Biochemist: The target is the archaeal large ribosomal subunit protein eL33, or possibly one domain of it: MKGIILNYARGKHNQRNHHMLIEIEGVKSREEASRFIGRKVIWKSKTGKKIMGKIVKPHGEKGVVRARFDIGLPGQALGDEVLIR

The starting binder is an antibody Fv, with heavy (HC) and light (LC) chains each numbered sequentially: VH: EVQLQESGPSLVKPSQTLSLTCSVTGDSITDTLWSWIRKFPGNKLEYMGYIGPEGNTYYHPSLKSRISITRDTSKNQYYLQLNSVTTEDTATYYCARYNYMYWGQGTSVTVSS VL: DIVLTQSPATLSVTPGDSVSLSCRASQSIDEFLHWYQQKSHESPRLLIKYANTRASGIPSRFSGSGSGTDFTLSINSVETEDFGMYFCQQTINQLRTFGGGTKLEIK

The predicted pose of the binder on its target:
Amino acid sequence: MKGIILNYARGKHNQRNHHMLIEIEGVKSREEASRFIGRKVIWKSKTGKKIMGKIVKPHGEKGVVRARFDIGLPGQALGDEVLIR
Amino acid sequence: EVQLQESGPSLVKPSQTLSLTCSVTGDSITDTLWSWIRKFPGNKLEYMGYIGPEGNTYYHPSLKSRISITRDTSKNQYYLQLNSVTTEDTATYYCARYNYMYWGQGTSVTVSS
Amino acid sequence: DIVLTQSPATLSVTPGDSVSLSCRASQSIDEFLHWYQQKSHESPRLLIKYANTRASGIPSRFSGSGSGTDFTLSINSVETEDFGMYFCQQTINQLRTFGGGTKLEIK
């Protein structure tokens, strides 16, 4: 399963880049997006470095979710594809 | 059902700014990433950049000093501005949805004196 | 930068022939490779996503294969409407680079 990193997720205490908004391919509703809660997300840099994360909740009414990554993603990760397992 | 339509001038003089509009129906420009792509004479495609849900942008490094992508969410439109154009910027310009690749028809732009 | 090299540049065939178009990446892009068709005066049309998955509404005569650096688009029994340009695109990173294209033309 694939997704696209849309932006850093903003929250009440958010200056950290550990949280990302991800659009999940083929998912069109919040209900469908909720089925992905707890799944692993993998971002791979151009040089092959992997950063792992986990989907924590739906965002909005469509196929977007919030994921928390183990370490903050660099700005070049915006617009990149991720694997969802 | 998602439809995109480019509009703007077909002729721009060197050193001026190219300004294009993409009008989107069937989806909200605040929900995902929205792109500009161009095709040069000779069929070479170049990804120019995108604008995202909160106005966050990405620009191709070769264009970064000259490009601006903006939006008006009340009109469900996003825009391309390319400054200081030369004849090498002559191309067909497309707007497109980032992940599912819904494309506009394209608009042909010639940069010439 | 990731470079995608498409070959051949031009492929001349008779309707009914089967063909293969190549896209080679300068470094691994895993399965993040997509194929587009573009006919004269039309917008690009997504054919294959993620190396091997046909987009909705694409005829079964189109198929894709490969991973890593070497990718192939196959057209089984070319039809007259298939003539035009074919592009590959990588999406493993934000550059989202396109290949130079293969022109499929009638012999």

What does the site look like?

Structural biologist: It is mostly strand. Target I4 and L6 offer hydrophobic surface among charged residues such as K2, E23, K44 and E81, with E25, K62 and L78 in loops and G75 and Q76 in a helix. None of these antibodies has been made or assayed, so all structures and binding effects are predictions.

Biochemist: Is binding enhanced by HC N56→S?

Structural biologist: No, predicted binding is greatly diminished. In CDR-H2, N56 hydrogen-bonds to the target's L6 backbone and to N7, which it also rests against. Serine may be too short to do this, though the candidate has no reliable pose to check.

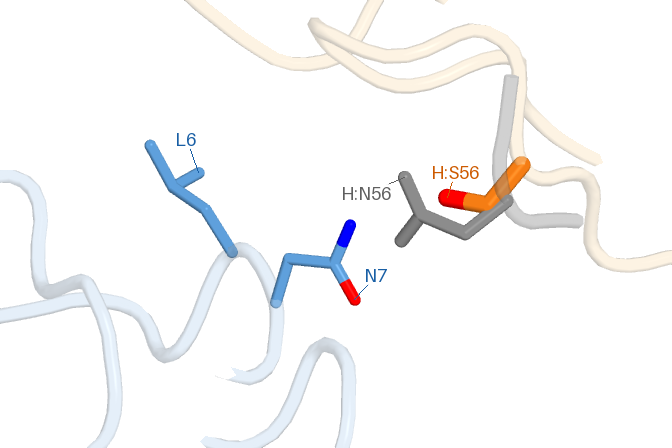
HC N56→S beside target L6 and N7, with the old side chain gray, the new one orange and target residues blue. Dashes in these pictures mark polar contacts in a single prediction; the text counts only contacts that most of the models share.

Biochemist: Would the antibody bind better or worse after HC D27→G?

Structural biologist: Much worse, by prediction. This CDR-H1 aspartate forms a salt bridge with target K62. Glycine removes the charge and may loosen the loop, and the complex cannot be placed with confidence.

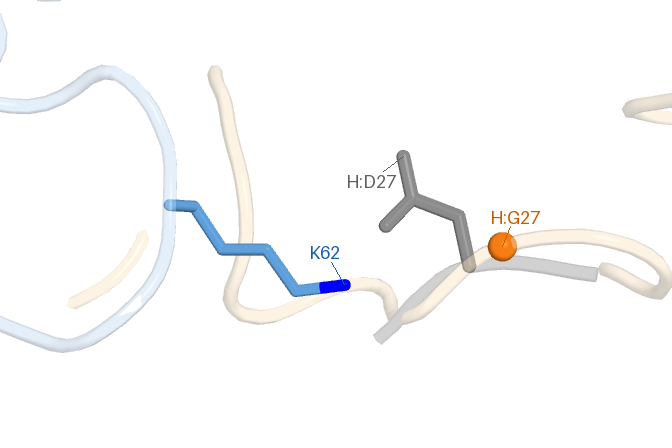
HC D27→G with target K62.

Biochemist: Does HC L33→I lose or gain affinity relative to the parent sequence?

Structural biologist: It loses a great deal of predicted affinity. L33, in CDR-H1, lies against target L6. Isoleucine is similarly hydrophobic but branches nearer the backbone, so shape may matter, although no dependable pose shows how.

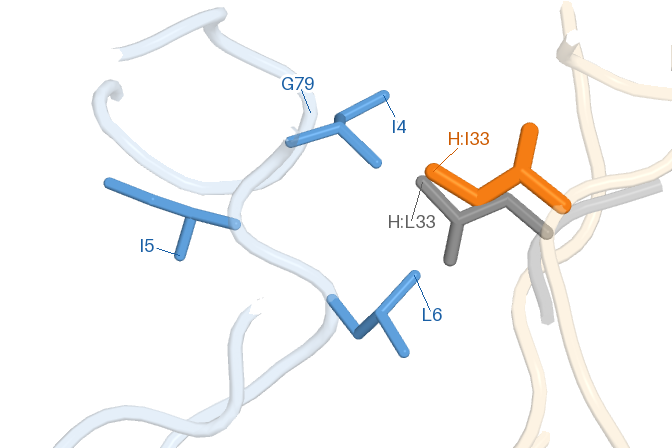
HC L33→I near target I4, L6 and G79.

Biochemist: Does HC Y100→M enhance binding?

Structural biologist: No, computed binding is essentially unaltered. The CDR-H3 tyrosine leans on target E25 and hydrogen-bonds to the G26 backbone. Methionine makes no lasting contact, and LC Y50 also slips off E25, so these interactions seem dispensable here. The parent sequence stays.

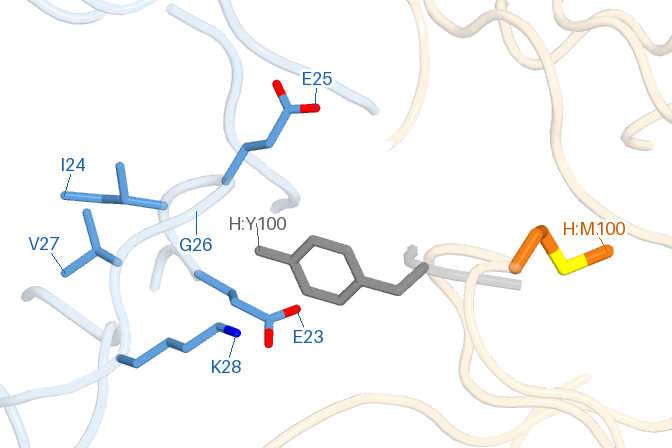
HC Y100→M near target E25 and G26.

Biochemist: Better or worse after HC Y98→F?

Structural biologist: Far worse, the prediction says. This CDR-H3 ring covers target I4 and G79, and the residue hydrogen-bonds to the G79 backbone. Phenylalanine lacks only the hydroxyl, yet the pose becomes uncertain, suggesting that the hydroxyl helps anchor the ring.

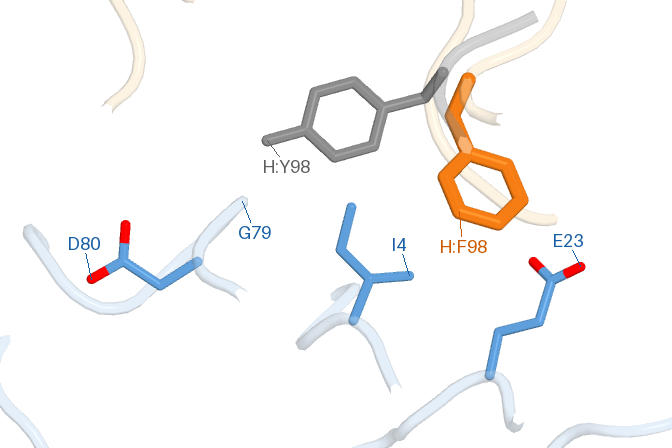
HC Y98→F near target I4 and G79.

Biochemist: Is affinity lost or gained with LC Y50→D?

Structural biologist: Predicted affinity falls sharply. Y50, in CDR-L2, nestles against target K2, E25 and E81 and hydrogen-bonds to E81. Aspartate gives up the broad ring and brings negative charge toward the glutamates, which probably explains why no convincing pose emerges.

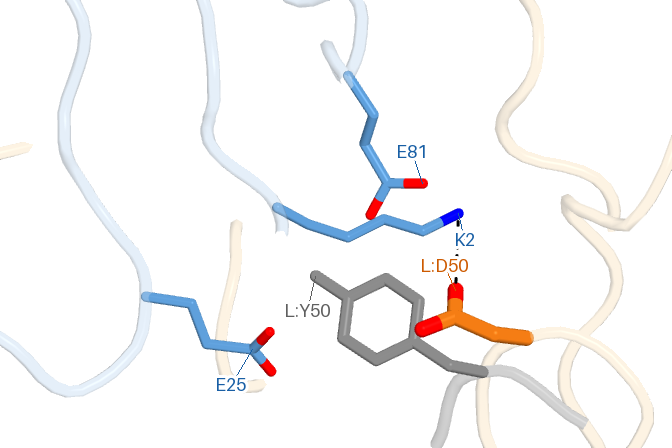
LC Y50→D with target K2, E25 and E81.

Biochemist: Is binding enhanced by HC D31→R?

Structural biologist: No, it is predicted to be diminished. D31, in CDR-H1, touches target K62 and forms a salt bridge with it. Reversing the charge plausibly turns attraction into repulsion, and the binding geometry is left in doubt.

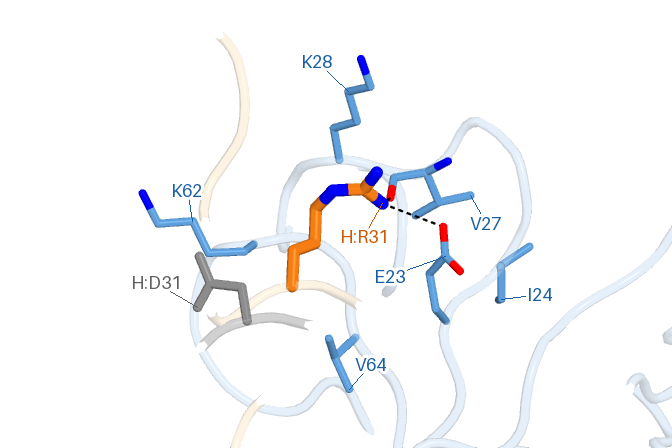
HC D31→R near target E23, K62 and V64.

Biochemist: Would HC D31→R/L33→N bind better or worse?

Structural biologist: Much worse in the model, with no trustworthy pose. Besides the charge reversal near target K62, a polar amide replaces the leucine against target L6. The drop exceeds that for HC D31→R alone, suggesting that this hydrophobic contact matters too.

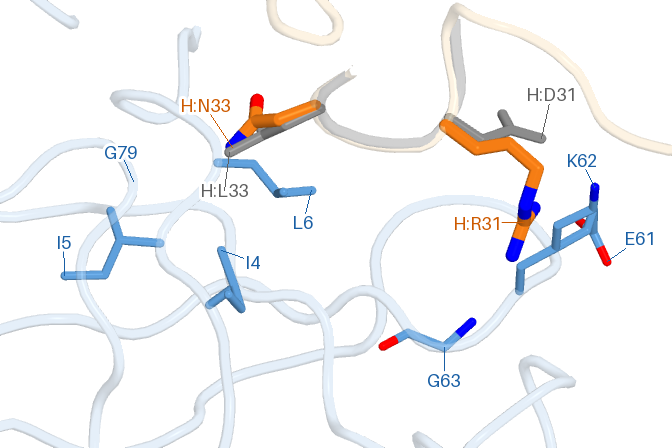
HC D31→R/L33→N laid onto the parent sequence's pose, near target L6 and K62.

Biochemist: Does LC D30→Y lose or gain affinity?

Structural biologist: It loses predicted affinity. D30, in CDR-L1, pairs with target K44. A bulky, neutral tyrosine cannot form that salt bridge, the likely cost, though its own placement is unresolved.

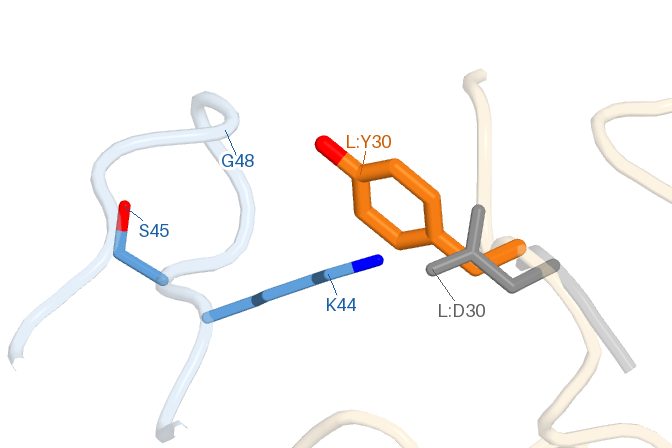
LC D30→Y near target K44, S45 and G48.

Biochemist: Is binding enhanced by HC Y50→W/Y100→N?

Structural biologist: Yes, predicted binding is enhanced, and this candidate becomes the parent sequence. In CDR-H2, HC Y50 hydrogen-bonds to the target's L78 backbone and touches G79, whereas tryptophan lays its larger ring against L78. HC N100 gives up the tyrosine's hold on target E25 and G26 and finds no stable partner.

Better hydrophobic packing may help, but the swaps come together, so neither can take the credit. HC N56 also lets go of target L6 and N7, so those contacts alone may not explain the earlier serine result.

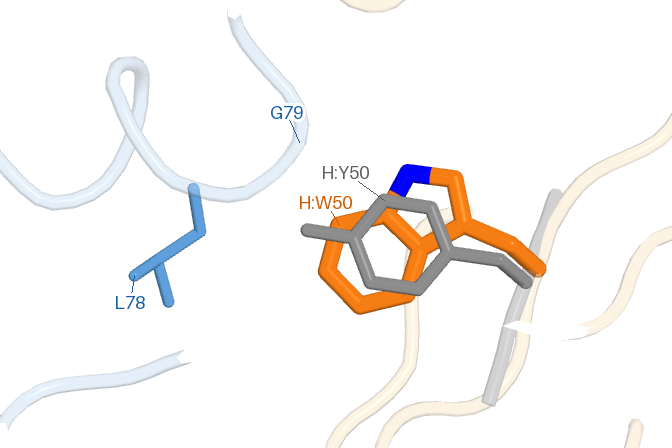
HC Y50→W with target L78 and G79.

Biochemist: Better or worse after LC E31→K?

Structural biologist: Far worse, as modelled. This CDR-L1 glutamate lies along target K2 and forms a salt bridge with it. Lysine facing lysine would be expected to repel, consistent with the lack of a settled pose.

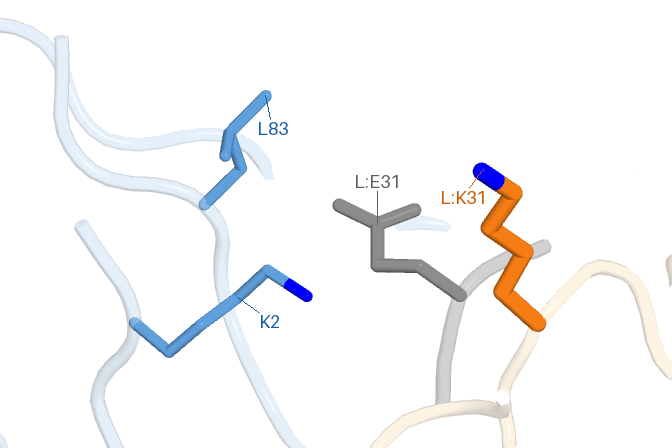
LC E31→K with target K2 and L83.

Biochemist: Does LC Q94→R lose or gain affinity?

Structural biologist: It gains predicted affinity and is carried forward. In the parent sequence, this CDR-L3 glutamine hydrogen-bonds to the backbone of target Q76 and L78 and touches L78. Arginine instead bonds to the G75 backbone and lies against Q76, while its own backbone bonds to target D80. HC W50 also gains contact with target G79. Arginine's length and hydrogen-bond donors may suit this helical edge, where no salt bridge appears.

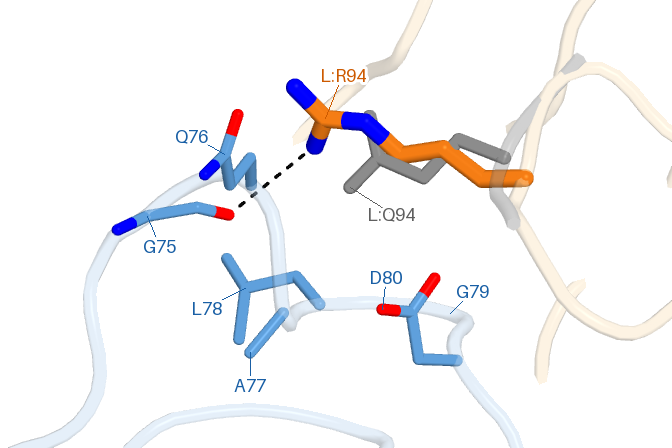
LC Q94→R near target G75, Q76, L78 and D80.

Biochemist: Is binding enhanced by HC L33→I/LC F32→N?

Structural biologist: No, computed binding is diminished. HC I33 still meets target L6, as leucine does. In CDR-L1, the LC F32 ring spans target K2, E81 and L83, while asparagine hydrogen-bonds to K2 and E81 instead. Those bonds may not repay the lost packing, but the isoleucine swap is unfavorable alone in the starting sequence, so the blame cannot be assigned.

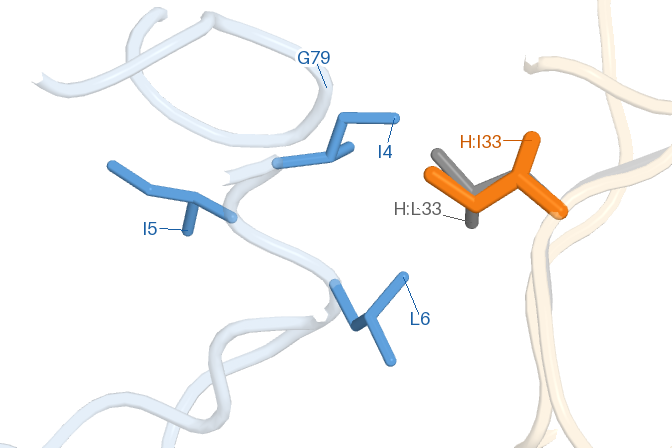
HC L33→I near target I4, I5 and L6.

Biochemist: Would HC N99→V bind better or worse?

Structural biologist: Better, by prediction, giving a new parent sequence. This CDR-H3 asparagine touches target I4 in the starting design but by now has no consistent contact. Valine fits against target I4 and E23, so a compact hydrophobic side chain seems to suit this strand surface better than an amide.

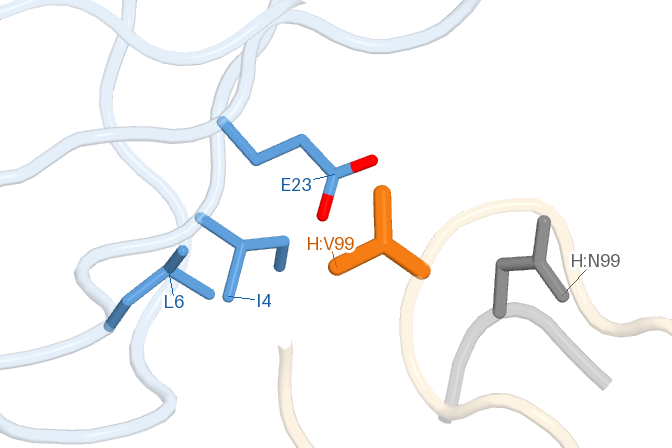
HC N99→V near target I4, L6 and E23.

Biochemist: Is affinity lost or gained with HC D27→L?

Structural biologist: Much predicted affinity is lost. The salt bridge to target K62 disappears, and leucine makes no persistent contact in its place. Since glycine and leucine both cost heavily, the missing charge is a likelier cause than size or flexibility.

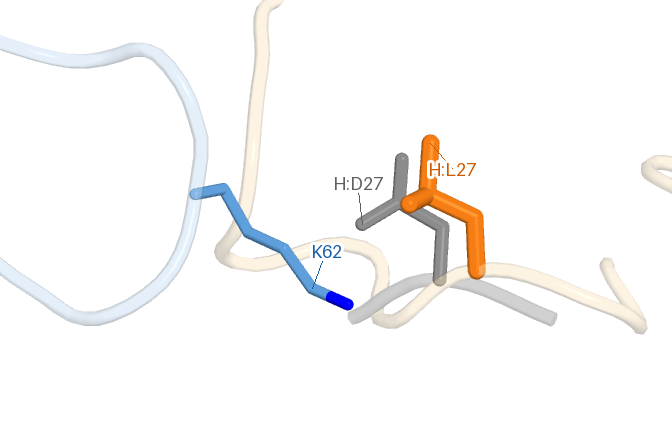
HC D27→L with target K62.

Biochemist: Does HC E54→Y enhance binding?

Structural biologist: No, modelled binding is essentially unaltered, and the swap is not kept. This CDR-H2 glutamate, paired with target R10 at the start, now hydrogen-bonds to target N7. Tyrosine rests against N7 and R10, while HC N56 regains a hydrogen bond to N7. It looks like an even trade.

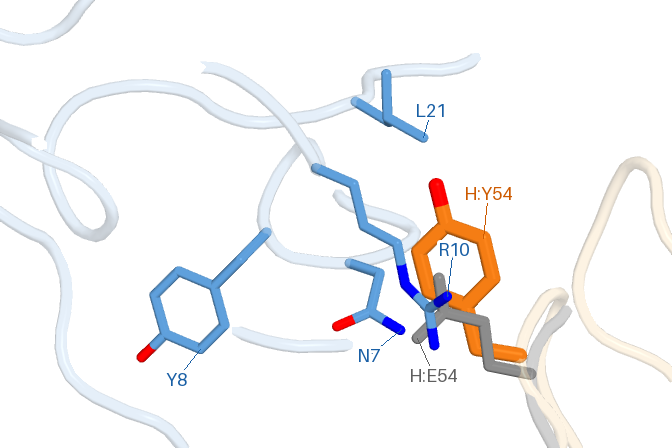
HC E54→Y near target N7 and R10.

Biochemist: Better or worse after HC N100→Y?

Structural biologist: Worse, according to the prediction, so asparagine stays. In the current parent sequence, N100 hydrogen-bonds to the target's G26 backbone. The restored tyrosine keeps that bond and adds packing with target E25, G26 and K28, so the contacts do not explain the loss. The result does hint that asparagine contributes to the earlier paired gain.

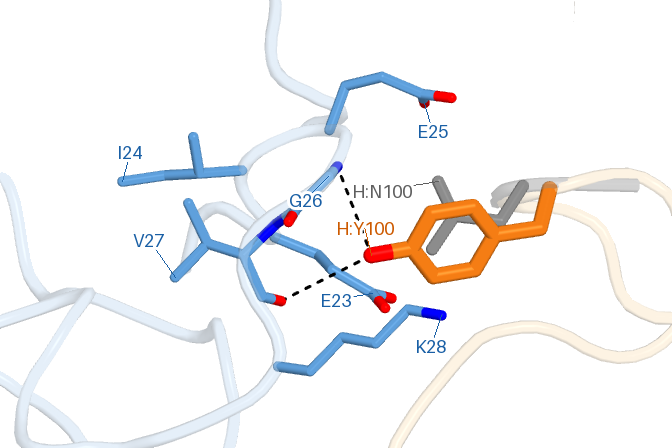
HC N100→Y near target E25, G26 and K28.

Biochemist: Which candidate is best overall?

Structural biologist: The one carrying HC Y50→W/N99→V/Y100→N and LC Q94→R. It has a confidently modelled interface and is predicted to bind far better than the starting antibody: VH: EVQLQESGPSLVKPSQTLSLTCSVTGDSITDTLWSWIRKFPGNKLEYMGWIGPEGNTYYHPSLKSRISITRDTSKNQYYLQLNSVTTEDTATYYCARYVNMYWGQGTSVTVSS VL: DIVLTQSPATLSVTPGDSVSLSCRASQSIDEFLHWYQQKSHESPRLLIKYANTRASGIPSRFSGSGSGTDFTLSINSVETEDFGMYFCQQTINRLRTFGGGTKLEIK

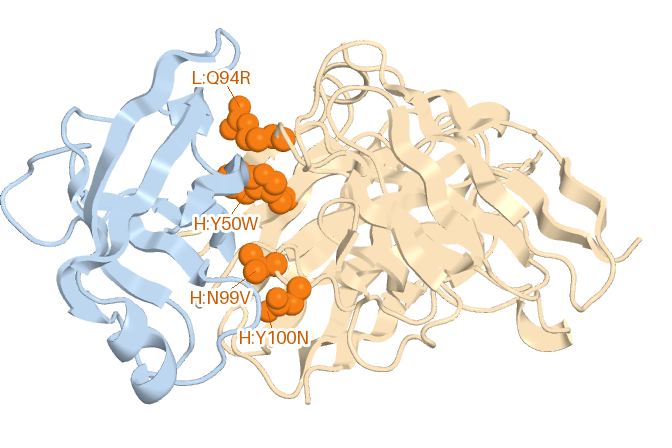
The whole final complex, with the target pale blue, the binder pale orange and side chains that differ from the start as orange spheres.

Biochemist: What does this target want from a binder?

Structural biologist: The predictions favor a closely fitted hydrophobic patch: leucine at HC 33 against target L6, with tyrosine at HC 98 and valine at HC 99 over target I4. Tryptophan at HC 50 meets target L78, though its benefit is seen only alongside asparagine at HC 100. On the light chain, they favor tyrosine at LC 50 by target K2, E25 and E81, probably phenylalanine at LC 32, and arginine at LC 94 by target Q76 and G79.

They also favor acids facing the target's lysines: HC D27 at K62, LC D30 at K44 and LC E31 at K2. HC R97 and LC K49 pair with target E23 and E25, but no candidate probes them. HC 54 tolerates glutamate or tyrosine.

The predictions argue against neutralizing or reversing those acids, putting arginine at HC 31, or shortening HC N56 to serine. Even conservative swaps at HC 33 and 98 look costly, and extra contacts, as with tyrosine at HC 100, need not mean stronger predicted binding.